The target was a DUF3303 domain-containing protein.

Target sequence: MLFYAEFEMLPGIQYETVNSKILSWEREMESKPSNFKILGKYGFYGARKGFFLIETDDTDSFYACIKHFRDVYLWNLKPIHPLTDFIKIKRGKHQ

Starting binder sequence: MSEEDKKLLKKLKKAMKLQEKLIEKVYKEYKGKDPLEPLYISIFIRPSGEIVLRHPKNPSEALLIEDEEDEDKFIDKVIN

Here is the predicted structure of the unmutated complex.
Amino acid sequence: MLFYAEFEMLPGIQYETVNSKILSWEREMESKPSNFKILGKYGFYGARKGFFLIETDDTDSFYACIKHFRDVYLWNLKPIHPLTDFIKIKRGKHQ
Amino acid sequence: MSEEDKKLLKKLKKAMKLQEKLIEKVYKEYKGKDPLEPLYISIFIRPSGEIVLRHPKNPSEALLIEDEEDEDKFIDKVIN
């Protein structure tokens, strides 16, 4: 399943702290290939908000990611689909 | 893994399963009617670890995930 995992930086959190948390997560994941994939990490210009684009069916790894950033982010997890899947569903009722 | 972690993981699993069921129901109800009509489907995780669902039709309303709440009763509450 694909997620638009939106976050907002908690009050008082510095961008340097967030960068450090991202680097430590990436180090942790280098040694452990899994079905959990962060396809991209993005921030909005002029805002303390951003999102990770996540592809996973591994809830344990998803929870580990959420927990890793819980002291810097407020999370809002939005399930999403490719627009091409929407077109398929409209045309044929098949997944 | 701590007992707190086990509880939060269980709630996240339940939240994701409820979202999958809501998405399926939404597709059945709105299929071919208005694909542009906004529905709000998200899982909100507070710094405390509290996990809530956004009400799909009333976005200002948060739905708490209870361990005892049956999934079918939750879905009926949201649809009604």

All structures and binding outcomes described here were computed predictions, not measurements.

## Trial 1

E20Q+I43L+P47A+R54N was strongly disfavored by the calculation, and the starting design remained the incumbent. Binder I43 had paired its backbone with target L77, while binder P47 and E20 had rested against target L74 and M1, respectively. The variant could not be placed reliably. Replacing a strand-favoring isoleucine and a rigid proline may have loosened the pairing, but no change was isolated.

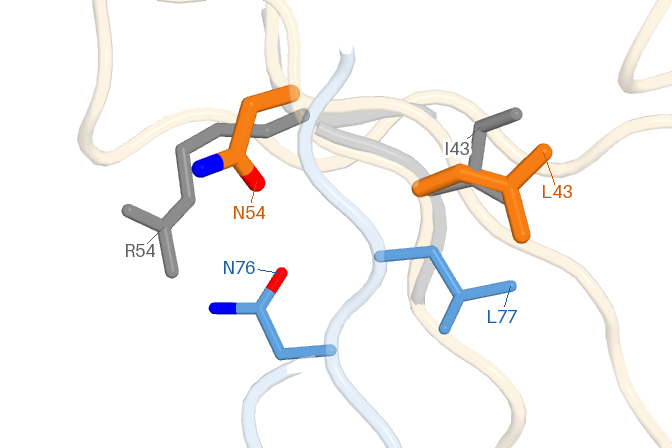
I43L and R54N near target N76 and L77, with old side chains in gray, new ones in orange and target residues in blue. Dashes in these pictures mark polar contacts in a single prediction; the text follows the consensus of the predictions, so the two can differ.

## Trial 2

The calculation disfavored L8F+Q19E+Y27V, so it was dropped. In the binder's first helix, L8 had leaned on target Y63, and Y27 had reached target F86 and I89. With no dependable model of the variant complex, the extra bulk at position 8, the new charge at 19 and the lost ring at 27 all remained possible causes.

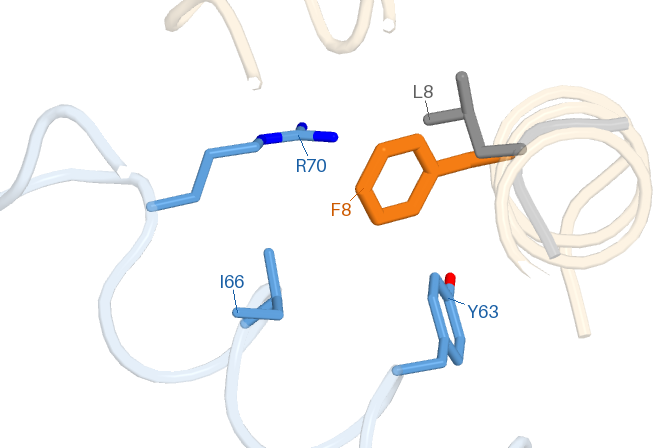
L8F beside target Y63, I66 and R70.

## Trial 3

D5I+L8K+L9Y+S42N was disfavored by a wide margin and discarded. Binder D5 had formed a salt bridge with target K67 and a hydrogen bond with target Y63, which binder L8 and L9 also touched. Binder S42 had hydrogen-bonded to target N76. No clear binding mode emerged, perhaps because isoleucine could not supply the polar bonds and lysine brought charge into a hydrophobic contact.

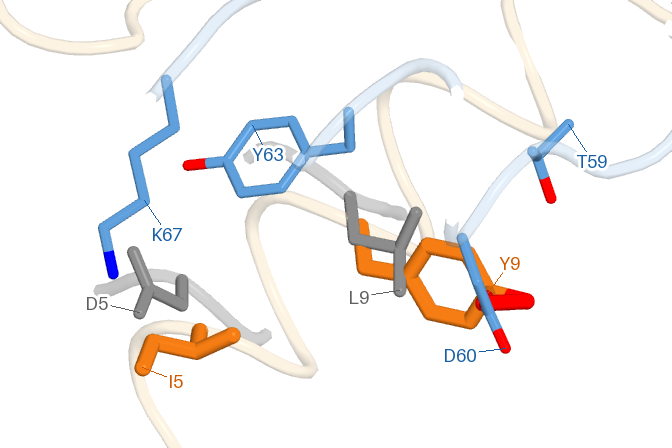
L9Y and D5I with target T59, D60, Y63 and K67.

## Trial 4

D5E+L12F was favored by the calculation and became the incumbent. Binder L12 had touched target T59 and Y63; phenylalanine kept these and extended to target F62, I66 and L77. Binder E5 retained the bonds to target Y63 and K67 and added a salt bridge to target R70. The ring probably filled the hydrophobic space between the target's helix and strand more fully, although either change could have contributed.

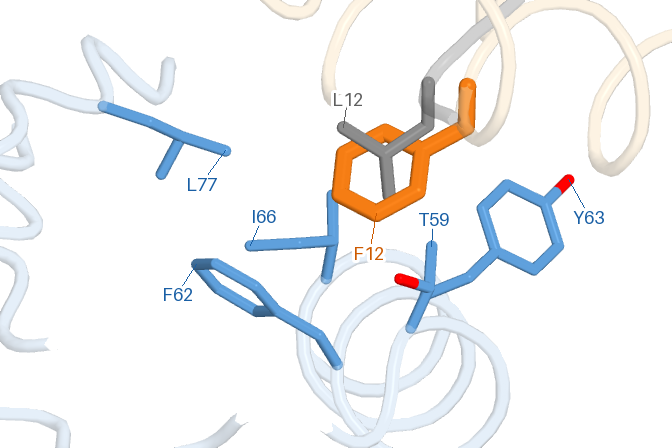
L12F among target T59, F62, Y63, I66 and L77.

## Trial 5

The calculation was indifferent to E5D+I41V+F44V, and the incumbent stayed. The shorter binder D5 kept its salt bridge with target K67 but lost the bonds to target Y63 and R70. The new valines still met target P79 and N76, and binder Q19 and P47 gained hydrogen bonds to the target. Gains and losses may have balanced.

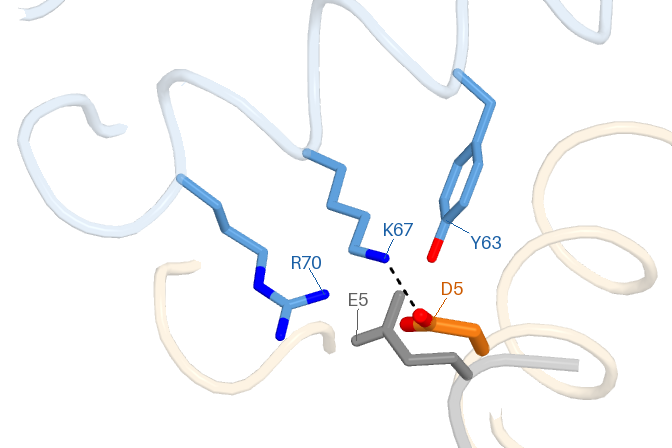
E5D facing target Y63, K67 and R70.

## Trial 6

F12V+M16H was heavily disfavored and was not kept. Binder F12 and M16 had together covered a largely hydrophobic patch, with M16 lying against target F3, T59 and F62. The variant's placement was uncertain. Valine was presumably too short to replace the ring, and histidine may have been too polar and rigid to replace methionine.

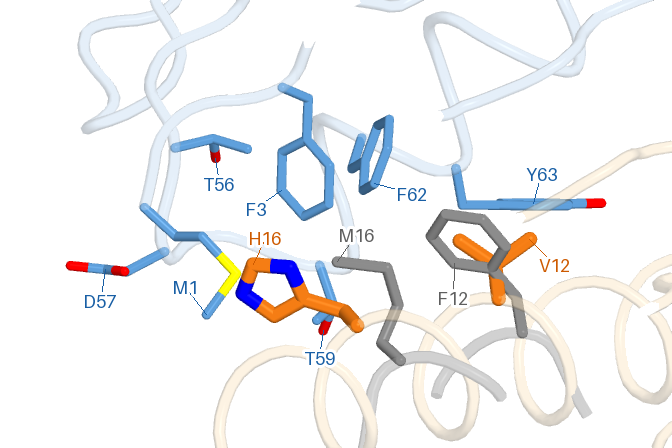
F12V and M16H with target residues including F3, T59, F62 and Y63.

## Trial 7

M16L+K33R+D34N+F44G came out level with the incumbent, which was retained. Binder L16 met target F3, T59 and F62 just as methionine had, suggesting that another hydrophobic side chain of similar size could serve. Binder loop positions 33 and 34 made no lasting target contact. Binder G44 only grazed target W75 and N76, so the ring it replaced appeared dispensable.

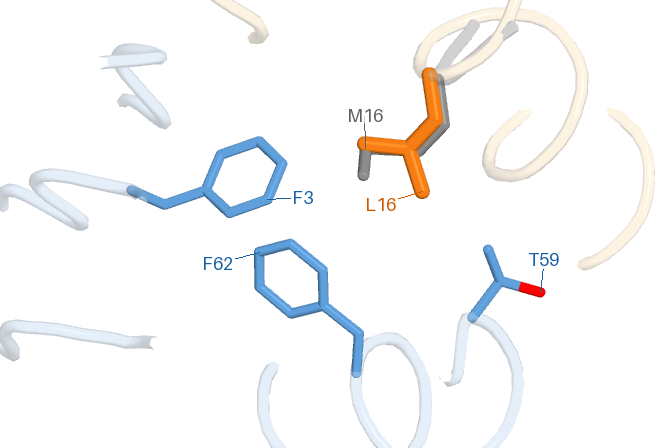
M16L against target F3, T59 and F62.

## Trial 8

I23V+G32R+I45Y was disfavored by the calculation and set aside. Binder Y45 kept the backbone bond to target W75, but its side chain left target W75 and L77 for Y63 and R70. The hydrogen bond from binder S42 to target N76 disappeared, and binder V23 fell short of target M1. Tyrosine may have been too bulky to sit beside the paired strands.

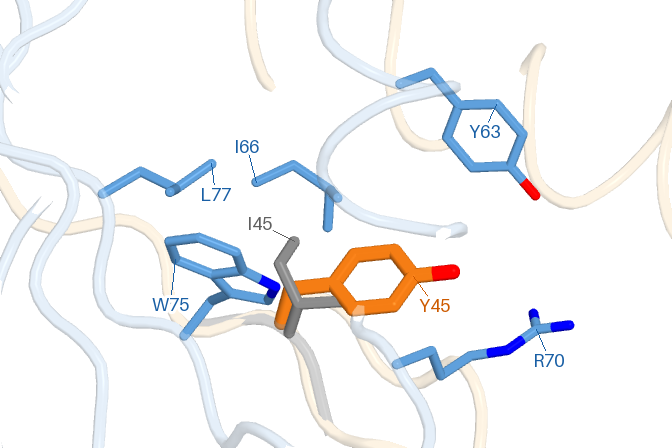
I45Y with target Y63, I66, R70, W75 and L77.

## Trial 9

The calculation disfavored E5D+F12L+Y27E+R46K, leaving the incumbent in place. Returning binder position 12 to leucine gave up target F62, I66 and L77, and binder D5 no longer reached target R70. Because E5D had been tolerated in trial 5, loss of the ring seemed the likelier cause, though Y27E and R46K could not be excluded.

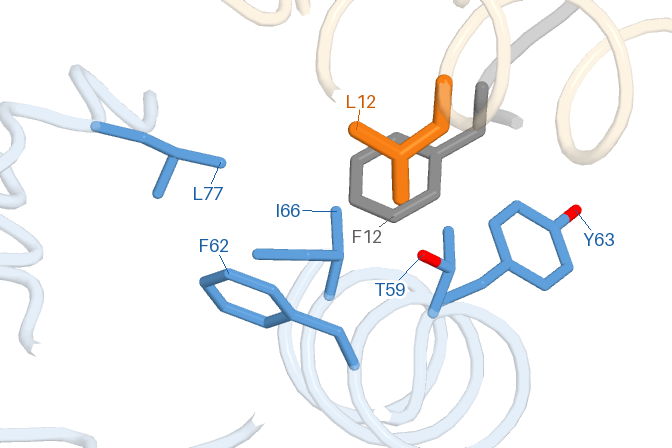
F12L among target T59, F62, Y63, I66 and L77.

## Trial 10

With L8I+D34G+F44L+I45V, the design was favored, and all four changes were carried forward. Binder V45 held the backbone bond to target W75 and the contact with I66, while its side chain traded target W75 and L77 for R70. Binder L44 added target L74, and binder I8 stayed on target Y63. Elsewhere, binder I43 settled against target L77, and binder Y40 against target K78 and P79. Smaller side chains may have let the strand seat better.

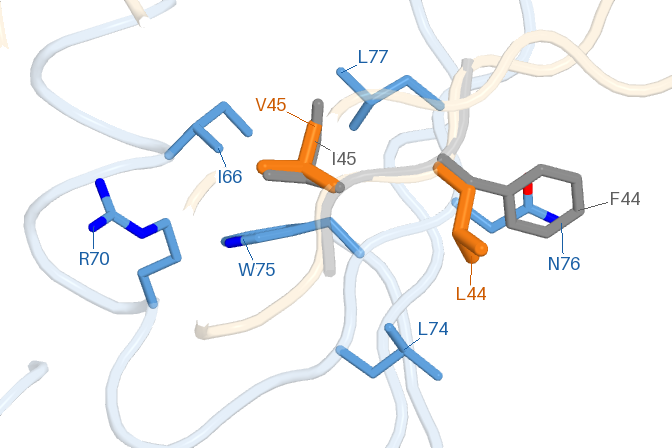
I45V and F44L alongside target I66, R70 and L74 to L77.

## Trial 11

I8L+K13S+I43F+P47S was disfavored relative to the new incumbent and was dropped. Serine at binder position 13 lost the salt bridge to target D60, and serine at 47 lost the contact with target L10 while keeping a backbone bond to target R70. Binder F43 engaged target L77 as isoleucine had. The contacts thus pointed toward the serines, without clearing the other changes.

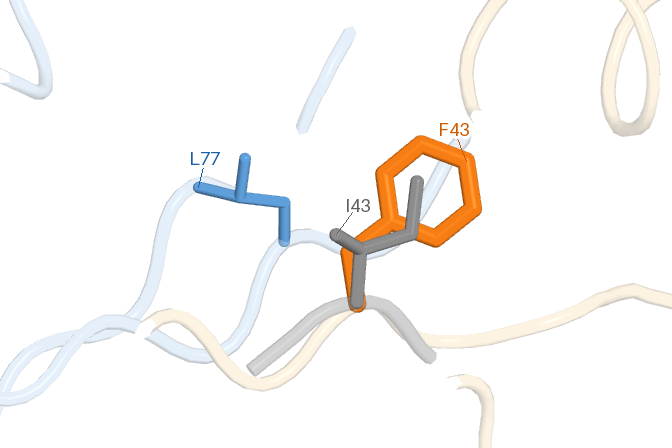
I43F next to target L77.

## Trial 12

E5D+L44V+V45I+R46K was neither favored nor disfavored, so the incumbent stood. The side chain of binder I45 regained target W75 and L77 in place of R70, whereas binder V44 lost target L74 and binder S42 lost its bond to target N76. Binder D5 formed salt bridges with target K67 and R70. These conservative changes seemed only to redistribute contacts.

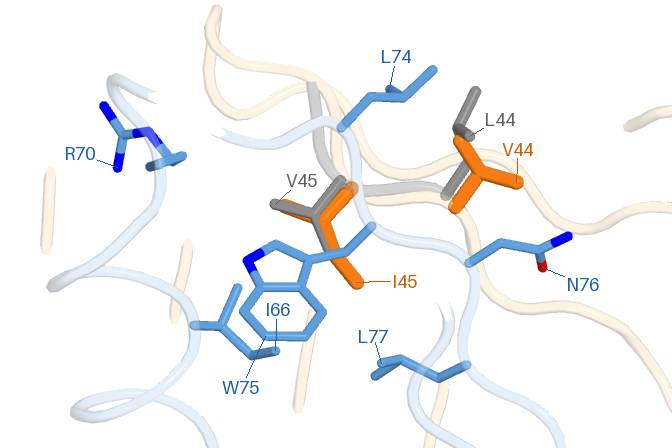
V45I and L44V alongside target I66, R70 and L74 to L77.

## Trial 13

The calculation favored V26Q+I43V+L44I, which took over as the incumbent. Binder V43 preserved the backbone pairing and packing with target L77, binder I44 kept target N76 but lost L74, and binder V45 gained packing against target W75. Binder Q26 had no persistent target contact. These small shifts did not clearly explain the result; a run of β-branched residues at 43 to 45 might have steadied the strand.

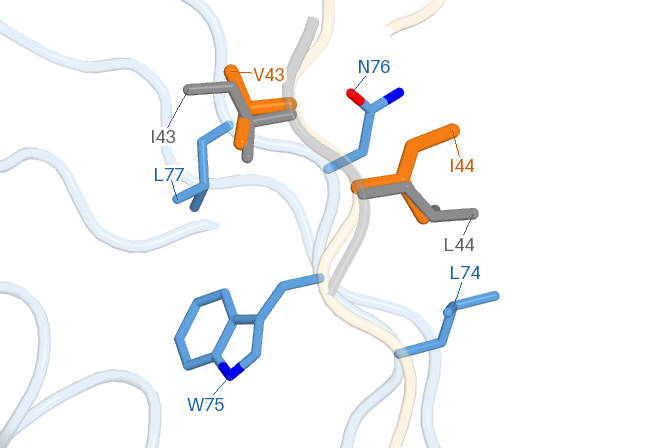
I43V and L44I across from target L74, W75, N76 and L77.

## Trial 14

L9K+L22I+R54E was disfavored and went no further. Binder K9 gained a salt bridge to target D60 and still touched target Y63, but binder F12 and M16 both lost target T59, and binder Y40 lost target K78. The new charge pair may not have repaid the disturbed packing. Binder positions 22 and 54 had little or no target contact, though they could have affected the fold.

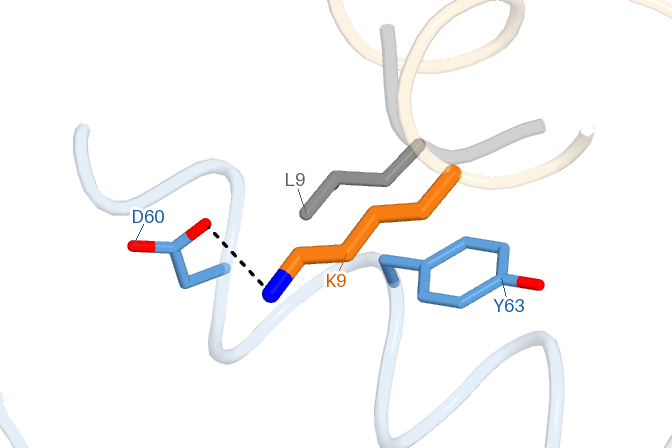
L9K near target D60 and Y63.

## Trial 15

The calculation strongly disfavored F12G+Y40F+V45A, and the incumbent was kept. Binder F12 and V45 had both pressed against target I66, while binder Y40 had lain on target K78 and P79. No trustworthy complex was obtained. Glycine and alanine probably hollowed out the hydrophobic center of the interface, and glycine may also have destabilized the binder's helix.

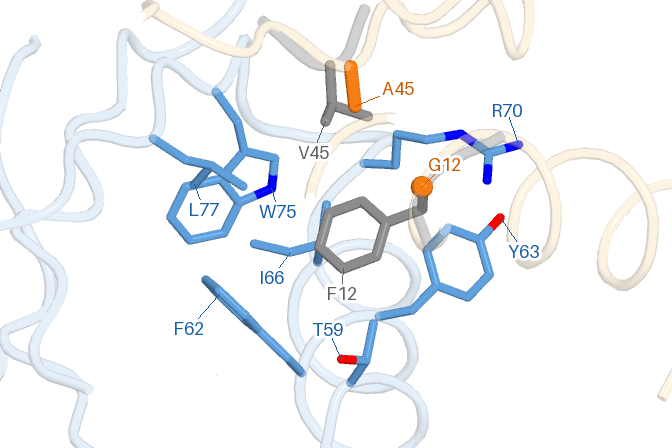
F12G and V45A laid onto the earlier design's pose, with target residues including F62, Y63, I66 and W75.

## Trial 16

L9T+I23L+E24K made no appreciable difference to the calculation and was not adopted. Binder T9 only brushed target Y63, binder L23 kept target M1 and P79, and binder position 24 remained without a stable partner. Binder E5 gained a salt bridge to target K67. Close packing by leucine at position 9 therefore appeared nonessential.

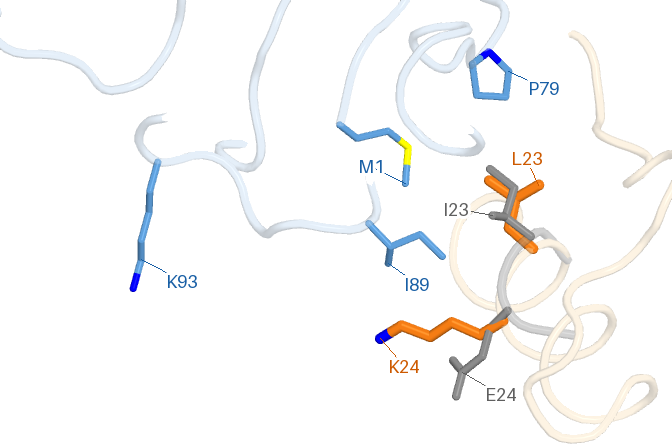
I23L and E24K with target M1, P79, I89 and K93.

## Trial 17

The calculation showed no clear preference for E24K+Y27K+P35I+V43I, so the incumbent remained. Binder I43 engaged target L77 as valine had, binder I35 lost the proline's contact with target H81, and binder K27 skimmed target D85 and F86. This suggested that either β-branched residue suited position 43 and that the edge of the interface was forgiving.

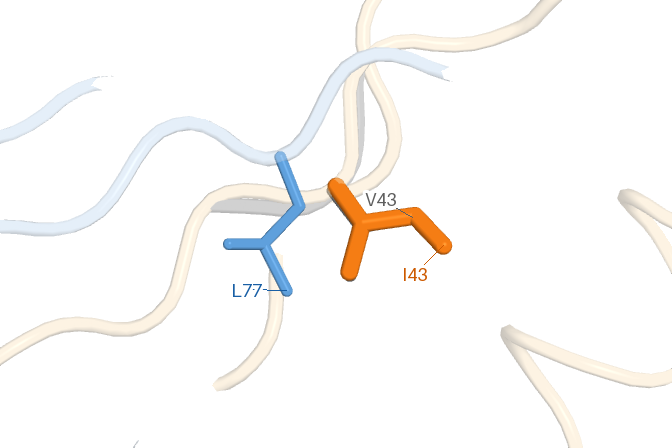
V43I next to target L77.

## Trial 18

F12R+Q19D+V45A+P47N was sharply disfavored and was discarded. Binder F12 and V45 had occupied the hydrophobic center, with binder Q19 on target P79 and binder P47 on target L10. The variant found no convincing position on the target. Burying arginine where the ring had been would probably be costly, and alanine would offer less packing, but the changes were not separated.

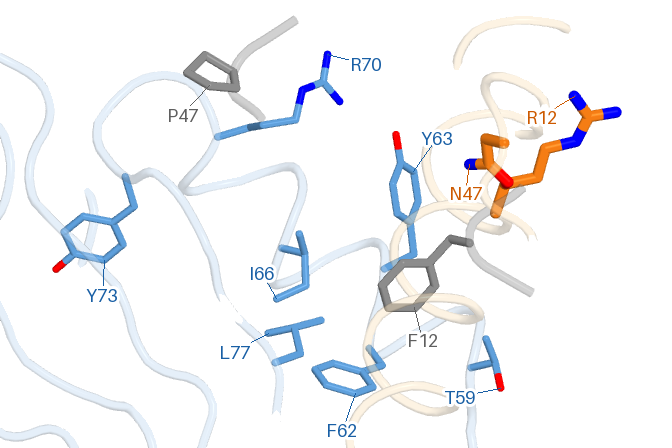
F12R and P47N laid onto the earlier design's pose, with target residues including F62, Y63, I66, R70 and L77.

## Final design

The best design was the incumbent from trial 13, which the calculation strongly favored over the start. It carried D5E+L8I+L12F+V26Q+D34G+I43V+F44I+I45V, accumulated in trials 4, 10 and 13, and its interface was predicted with confidence.

Final binder sequence: MSEEEKKILKKFKKAMKLQEKLIEKQYKEYKGKGPLEPLYISVIVRPSGEIVLRHPKNPSEALLIEDEEDEDKFIDKVIN

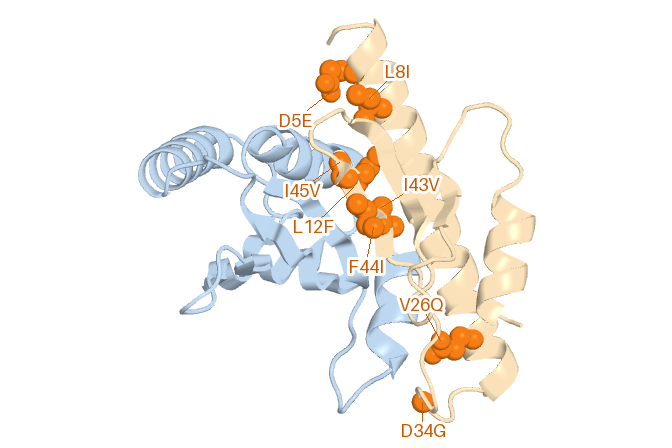
The whole final complex, with the target in pale blue, the binder in pale orange and side chains that differ from the start as orange spheres.

## What the predictions favored

The predictions favored a binder helix that filled the target's hydrophobic patch, with phenylalanine at position 12 against target F62, Y63, I66 and L77, and methionine or leucine at 16 against target F3. Aliphatic residues at binder positions 8 and 23 extended the packing to target Y63 and P79. At the rim, the best design placed an acid at 5 near target K67 and R70, and lysine at 13 opposite target D60.

They also favored a binder strand whose backbone paired with target L77 and W75 through positions 43 and 45. Valine or isoleucine suited both, while position 44 accepted varied side chains. In the best design, binder S42 hydrogen-bonded to target N76, and binder P47 rested on target L10.

The patterns to avoid, all inferred from combined changes, were a smaller or charged residue at binder position 12, histidine at 16, aromatic rings at 43 or 45, alanine at 45, and replacement of P47. An added salt bridge did not guarantee better predicted binding when hydrophobic packing was lost alongside it.